Side-chain changes in a minibinder designed against BirA

The target was the bifunctional ligase/repressor BirA from Planctomycetia, possibly a single domain of it.

Target sequence: MPYERSYEIEQRLKAVLRCIATGSYSTPQIAEELGVSVPTVSRNVLALRERGHAIRSEKRGDGWRYVLEGTTGAEKDTPQPRKGAHA

Starting minibinder sequence: SKEEERELLESFAFFKEEFEKRKDLFPEVKELVKAIKKVNTYDLKDVERFKKDMLKIMEKVEDPDVGQMFVNFEYVVSKIIEYYRRELAQ

Folding the sequences together gives this model.
């Protein structure tokens, strides 16, 4: 496995996690947004679960969607302060 | 295109394997696996019948992760049907 590809995989995992965190994407929508296949999204969700993310499937409307839980309603990490506040 | 067909059939095979791993855990998955083994994925009418059968099986699913797998797989099956309908229309 090429080491350069591990960085690309990390960026894709972060992008998938962001899509799931919004709670508004179906699996096909995640695949289209990221330019990957549905199986790739499924593999990425498994990898995110292995990393400890509490990703569940929730029945929504006429289908199932991934949702991120276990973050207790707090955002993941608090966003950095606006520019100027830190610098 | 021939590459599109290959990617769709590879996606189908991915879910076939994932369901095979779980067939002894959920009776509805075992039922789906039996139907998968009978379907001719190159025959539009057969895949259309298979989709109807899997949707009936999906009504029995209670486990959320299995339900997610069924929805993801149904999308792939629908894309195969759309692909062959386009090929026949040409």

All structures and changes in binding described here were predicted by computation, and none was measured.

In the first round, the binder carrying Phe14→Tyr in helix 1 and Gln68→Glu in helix 4 was predicted to underperform the starting design. The changes added a hydroxyl to an aromatic ring and replaced a neutral amide with a negative charge. Neither design could be placed reliably on the target, so contacts offered no explanation. The starting sequence remained the working design.

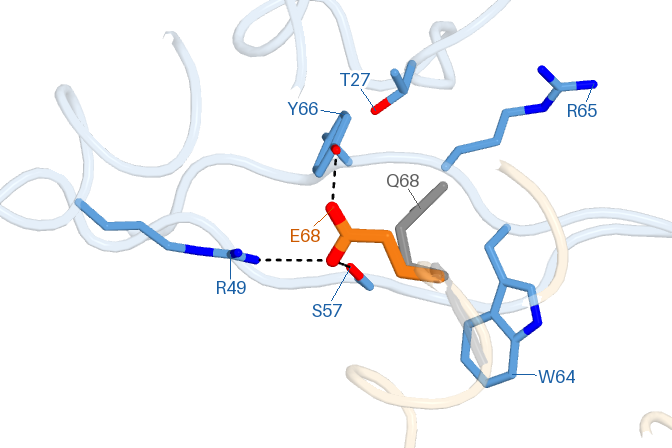
Gln68→Glu near target Thr27, Ser57, Trp64 and Tyr66, with the old side chain in gray, the new one in orange and target residues in blue. Here and below, any dashes link polar atoms that lie close in one sampled model; a bond that most other predictions lack is treated as absent in the text.

With Gln68→Ser alone, the binder was expected to bind more weakly than the working design. Serine is polar like glutamine but has much less reach and surface for packing. The binding mode was still uncertain, leaving the cause unresolved, and Gln68 stayed.

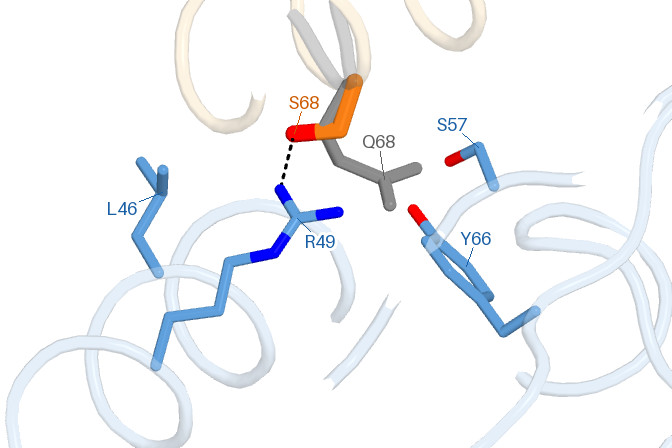
Gln68→Ser near target Arg49, Ser57 and Tyr66, with the old binder laid onto the new pose.

Phe14→Tyr on its own seemed to enhance predicted affinity. The model now settled into a defined complex, with Tyr14 lying against Pro39, Ser42 and Arg43 on a target helix. A ring tipped with a hydroxyl plausibly suited this mix of nonpolar and polar surface. The result also pointed to Glu68 as the liability in the first round. Tyr14 entered the working design.

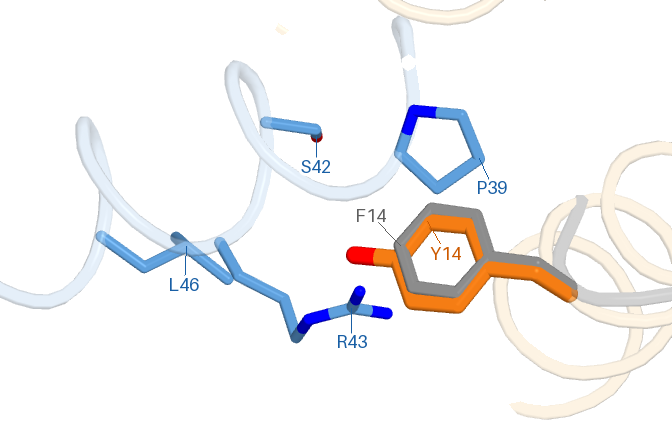
Phe14→Tyr beside target Pro39, Ser42, Arg43 and Leu46.

The fourth round tried Phe15→Arg with Tyr75→Ile, and modelled binding dropped sharply. Phe15, in helix 1, had covered the target's Val38 and Pro39, while Tyr75, in helix 4, had rested on its Pro28 and Val38. The variant had no dependable placement. Stripping aromatic rings from this hydrophobic patch was a likely cause, although the changes could not be judged separately. Both were discarded.

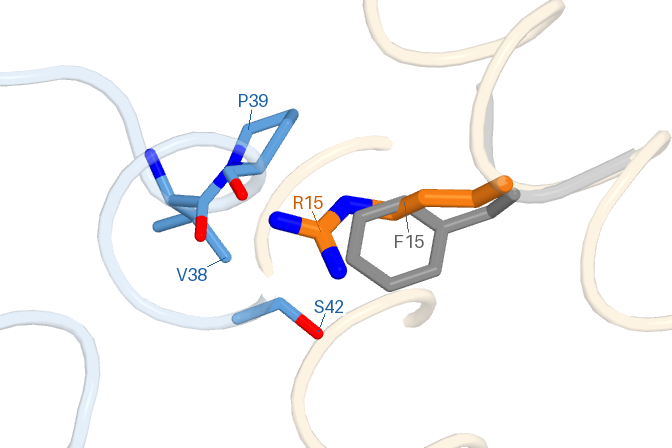
Phe15→Arg near target Val38, Pro39 and Ser42, with the variant laid onto the earlier design's pose.

The Tyr75→His variant was predicted to bind about as well as the working design. Histidine preserved the packing on target Pro28 and Val38, suggesting that a smaller polar ring could serve the same purpose. With nothing gained, Tyr75 was retained.

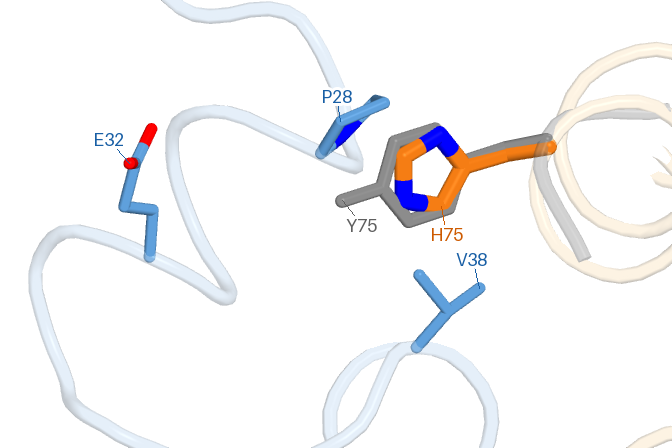
Tyr75→His beside target Pro28, Glu32 and Val38.

In the sixth round, the binder carrying Phe15→Leu and Gln68→His far outperformed the working design in the prediction. Leu15 kept phenylalanine's contact with target Val38 but not with Pro39. Gln68 had lain against the target's strand residues Ser57, Trp64, Arg65 and Tyr66, hydrogen bonding to Thr27, Ser57 and the backbone of Arg65 and Tyr66. His68 kept that packing and the Ser57 bond, added contact with Ser26, and exchanged the other bonds for one to the Thr27 backbone.

Elsewhere, the binder's Asp65 and Tyr75 gained hydrogen bonds to target Ser57 and Glu32, respectively, and its Val71 met target Pro28, while its Asn72 lost bonds to target Thr27 and Tyr66. A rigid ring able to hydrogen bond may have fitted the strand surface well, but neither change was isolated. Both were carried forward.

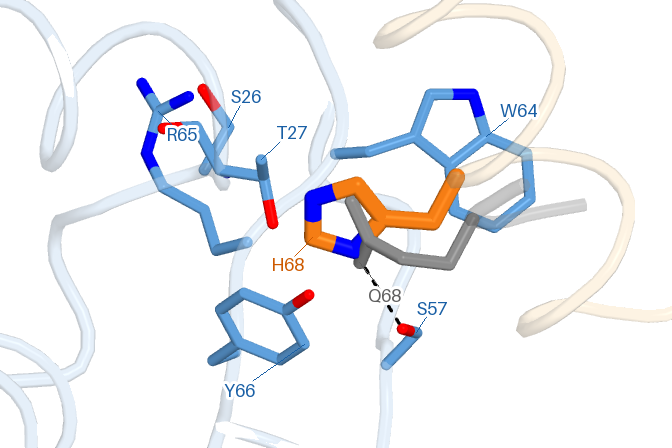
Gln68→His among target Ser26, Thr27, Ser57, Trp64, Arg65 and Tyr66.

The Tyr75→Phe variant was expected to bind more weakly than the working design. Its ring still touched target Pro28, Glu32 and Val38, but without the hydroxyl it could not hydrogen bond to Glu32. Together with the tolerance of histidine, this suggested a preference for a ring bearing a polar group. Tyrosine stayed.

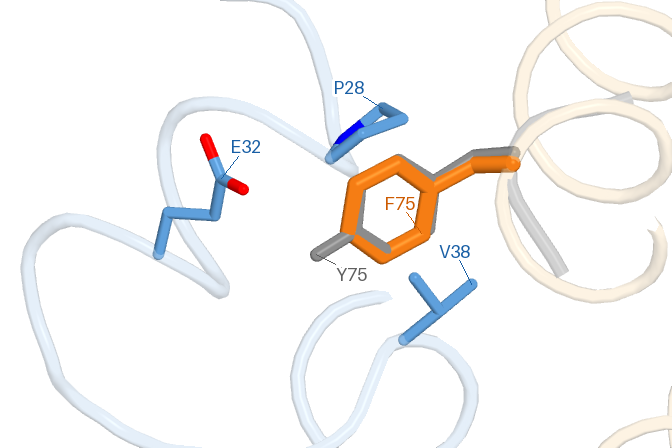
Tyr75→Phe beside target Pro28, Glu32 and Val38.

The combination of Glu7→Gln, Ser11→His and Leu15→His, all in helix 1, seemed to diminish predicted affinity severely. Glu7 had only grazed the target's loop residue Ser37, whereas Ser11 had sat on its Pro39 and Leu15 on its Val38. No reliable complex emerged afterwards. A polar histidine may have been a poor replacement for leucine against valine, but any of the changes could have contributed, and none was kept.

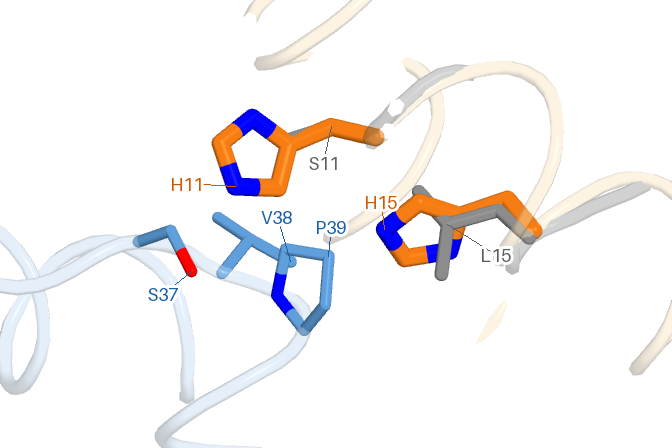
Ser11→His and Leu15→His near target Ser37, Val38 and Pro39, with the variant laid onto the earlier design's pose.

The ninth round tried Ser11→Asp, and modelled binding rose. Aspartate leaned on target Pro39 just as serine had, with no new hydrogen bond or salt bridge, so the contacts did not account for the gain. Asp11 joined the working design.

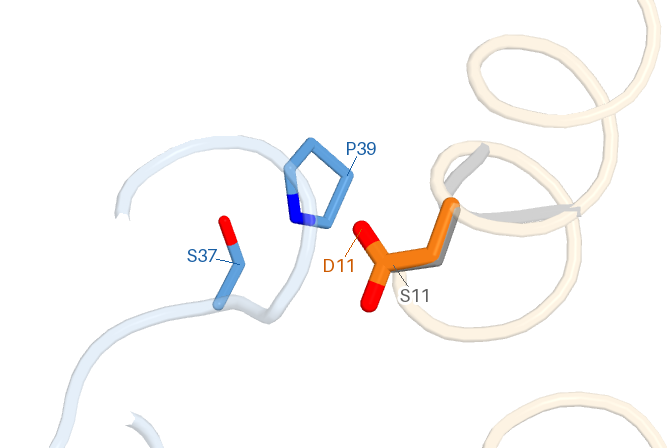
Ser11→Asp beside target Ser37 and Pro39, with the old binder laid onto the new pose.

The variant combining Leu15→Phe, Glu18→Gln and Val71→Ser was predicted to bind better than the working design. The restored Phe15 reached beyond target Val38 to Pro39 and Ser42. Gln18, in helix 1, brushed target Leu46, where glutamate had made no lasting contact. In helix 4, the smaller Ser71 kept valine's contact with target Trp64 but gave up Pro28.

The binder also shifted on the target. Its Tyr14 now packed against target Ser42 and hydrogen bonded to that residue and the Arg43 backbone. Its His68 lost the Ser26 contact and the Thr27 backbone bond, and its Tyr75 lost the bond to Glu32. Closer seating of helix 1 may have outweighed these losses, though no single change could be credited. All three were adopted.

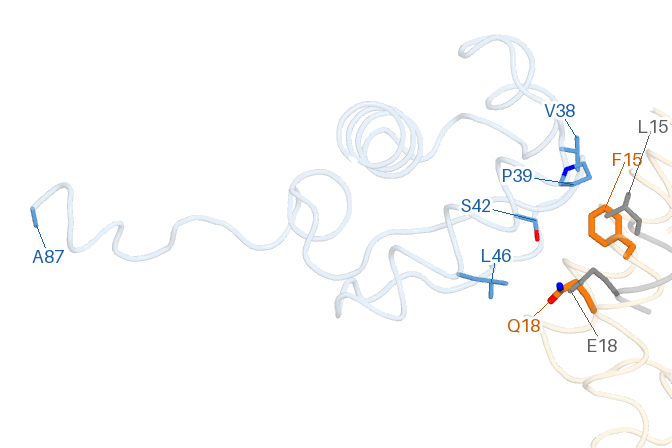
Leu15→Phe and Glu18→Gln near target Val38, Pro39, Ser42 and Leu46.

The binder carrying Asn72→Arg fell far short of the working design in predicted binding. Asn72, in helix 4, had by then regained its hydrogen bonds to target Thr27 and Tyr66, and it packed on Thr27 and Val38. Arginine kept the packing and the Tyr66 bond but bonded to Ser42 in place of Thr27. Meanwhile, the binder's Tyr14 lost its bonds to target Ser42 and the Arg43 backbone, and its Phe15 parted from Ser42. The long, charged side chain apparently intruded on the site used by helix 1, and the change was rejected.

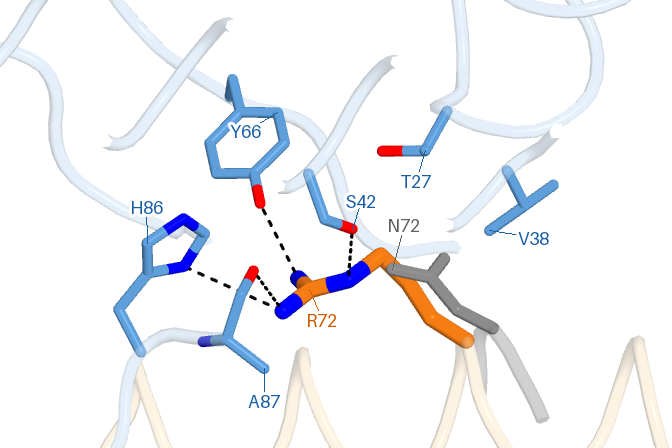
Asn72→Arg among target Thr27, Val38, Ser42 and Tyr66.

With Asp11→Tyr, Arg22→Ile and Gly67→Phe together, the binder was expected to bind much more weakly. Asp11 had rested on target Pro39, while Arg22 in helix 1 and Gly67 in helix 4 had only skimmed target Leu46 and Trp64, respectively. The variant could not be positioned with confidence. Large rings in place of small residues might have crowded the interface, but the responsible change was not identified. The working design stood.

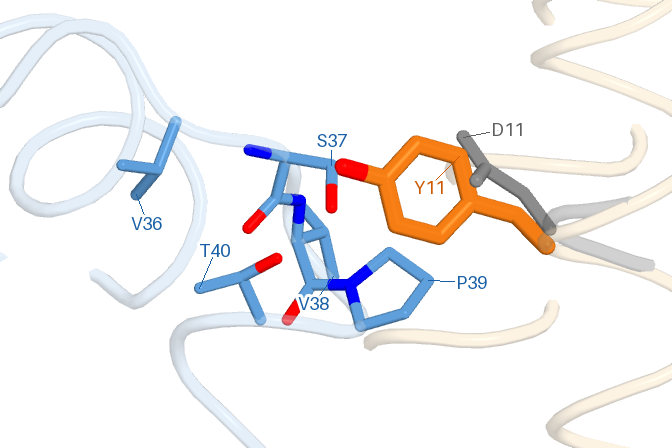
Asp11→Tyr near target Ser37, Val38, Pro39 and Thr40, with the variant laid onto the earlier design's pose.

Asp11→His seemed to leave predicted affinity intact. Histidine stayed on target Pro39 and extended to Ser37, while the binder's Phe15 lost touch with target Ser42. Position 11 could evidently accommodate a modest ring, which made His11 a less likely cause of the loss in the eighth round. Asp11 was kept.

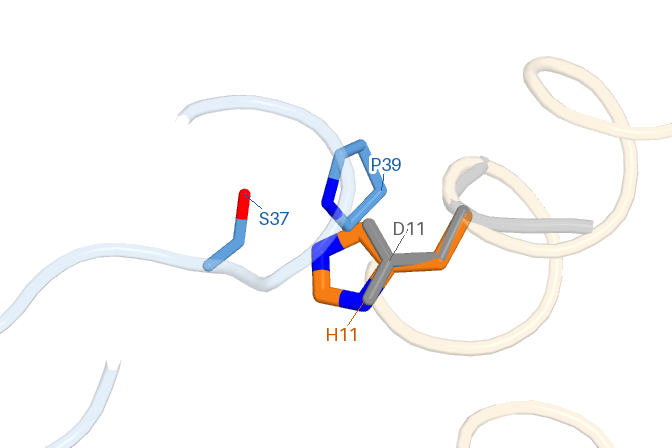
Asp11→His beside target Ser37 and Pro39.

The fourteenth round tried His68→Met, and modelled binding dropped. Methionine packed on the same target residues, Ser57, Trp64, Arg65 and Tyr66, but did not reproduce the hydrogen bonds that histidine then made to Thr27 and Ser57. Covering the strand surface thus appeared insufficient without polar partners for those target residues. His68 remained.

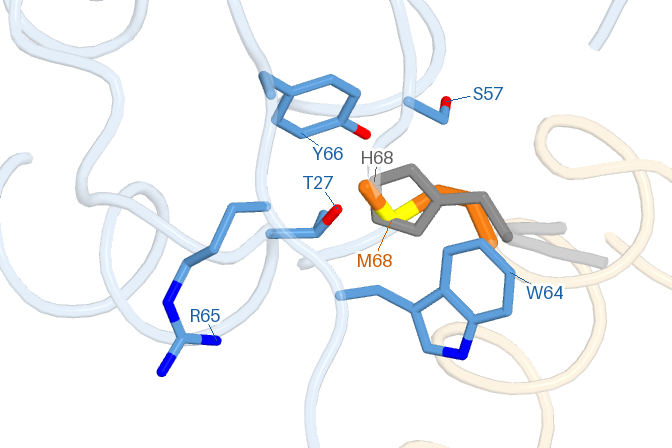
His68→Met among target Thr27, Ser57, Trp64, Arg65 and Tyr66.

The Asn72→Asp variant was predicted to bind about as well as the working design. Aspartate, nearly identical in shape, still packed on target Thr27 and hydrogen bonded to it. The bond to Tyr66 and the contact with Val38 disappeared, as did the contact of binder Phe15 with target Ser42. Set against the arginine result, this suggested that a short polar side chain reaching Thr27 was what mattered. Asn72 was left in place.

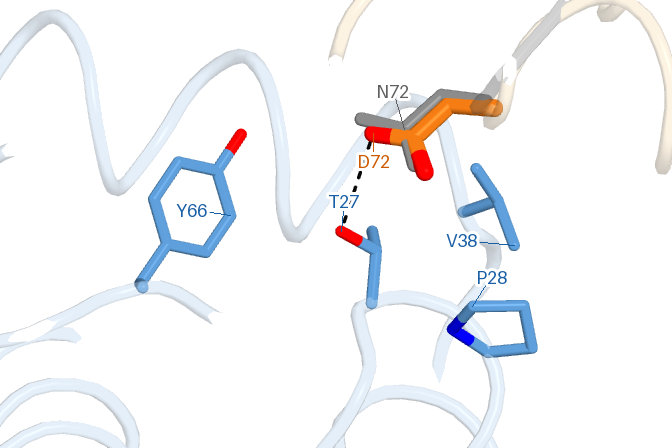
Asn72→Asp near target Thr27, Pro28, Val38 and Tyr66.

The binder carrying Asp11→Asn matched the working design in the prediction. Asparagine maintained the contact with target Pro39, although binder Phe15 again slipped away from target Ser42. Since asparagine and histidine could each stand in for aspartate, negative charge was unlikely to explain its advantage over serine, and somewhat greater size may have mattered instead. The change was not adopted.

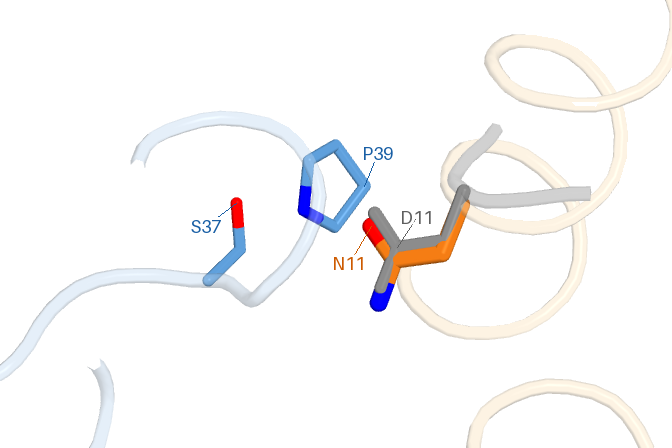
Asp11→Asn beside target Ser37 and Pro39.

With Asp65→Glu and Ser71→Pro, both in helix 4, the binder was expected to bind far more weakly. Asp65 had formed a salt bridge with target Arg49 and a hydrogen bond to Ser57, and Ser71 had lain against target Trp64. The variant lacked a credible binding mode. Proline tends to disrupt helices, and the longer glutamate may have misplaced the charge, but these effects could not be separated. Neither change was retained.

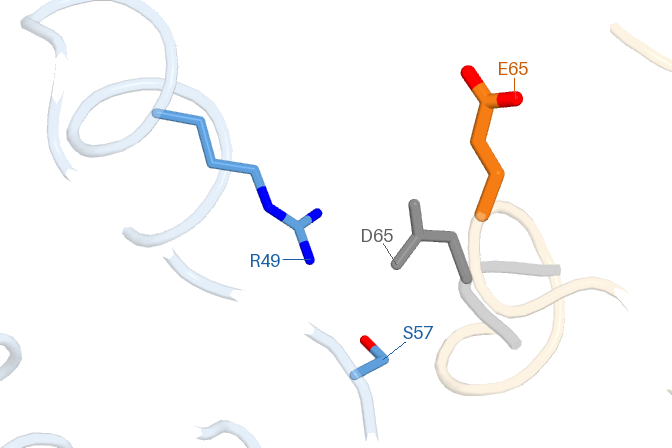
Asp65→Glu near target Arg49 and Ser57.

Tyr75→Arg seemed to diminish predicted affinity greatly. Arginine still touched target Pro28 and Val38, and the binder's Asp65 even gained a hydrogen bond to the backbone of target Ser57, so the contacts did not explain the loss. A flexible, charged chain was presumably a poorer cover for this nonpolar patch than a ring. Tyr75 was kept.

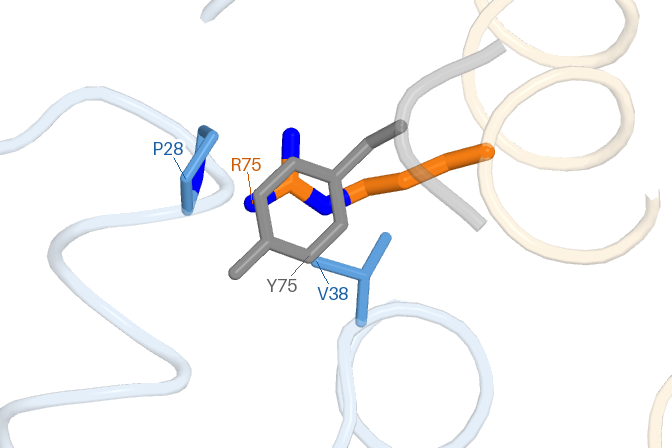
Tyr75→Arg beside target Pro28 and Val38.

The best design overall was therefore that of the tenth round, which differed from the start by Ser11→Asp, Phe14→Tyr, Glu18→Gln, Gln68→His and Val71→Ser. It was predicted to bind far better than the starting design, through a confidently modelled interface.

Final minibinder sequence: SKEEERELLEDFAYFKEQFEKRKDLFPEVKELVKAIKKVNTYDLKDVERFKKDMLKIMEKVEDPDVGHMFSNFEYVVSKIIEYYRRELAQ

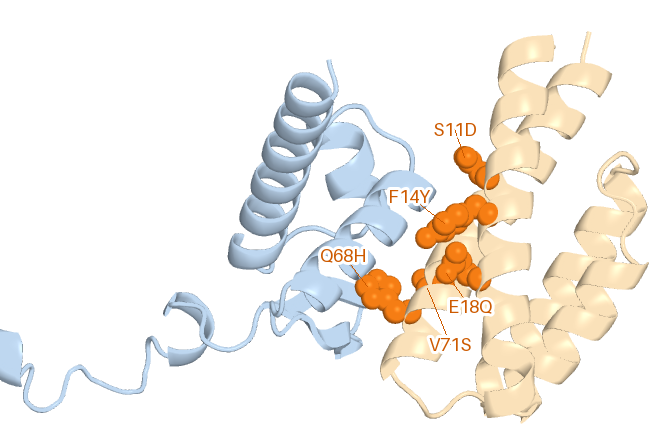
The whole final complex, with the target in pale blue, the binder in pale orange and side chains that differ from the start as orange spheres.

Taken together, the predictions favored a binder that met BirA with helices 1 and 4. In helix 1, they favored tyrosine at position 14, packing on target Pro39, Ser42 and Arg43 and hydrogen bonding to the last two, and a hydrophobic residue at position 15, phenylalanine or leucine, over target Val38. At position 11, aspartate, asparagine and histidine served about equally against target Pro39.

In helix 4, they favored histidine at position 68, combining packing on the target's strands with hydrogen bonds to Thr27 and Ser57. Position 72 suited a short polar residue, asparagine or aspartate, directed at target Thr27, and position 75 suited a polar aromatic ring, tyrosine or histidine, over target Pro28 and Val38. The binder's Asp65 paired with target Arg49, and its Pro64 and Ser71 lay against target Trp64, although none of these was tested alone.

The predictions weighed most heavily against arginine at binder positions 72 and 75, and also against phenylalanine at 75 and methionine, serine or probably glutamate at 68. Polar or charged residues at 15, a bulky ring at 67 and proline at 71 also warranted caution, though each appeared only alongside other changes.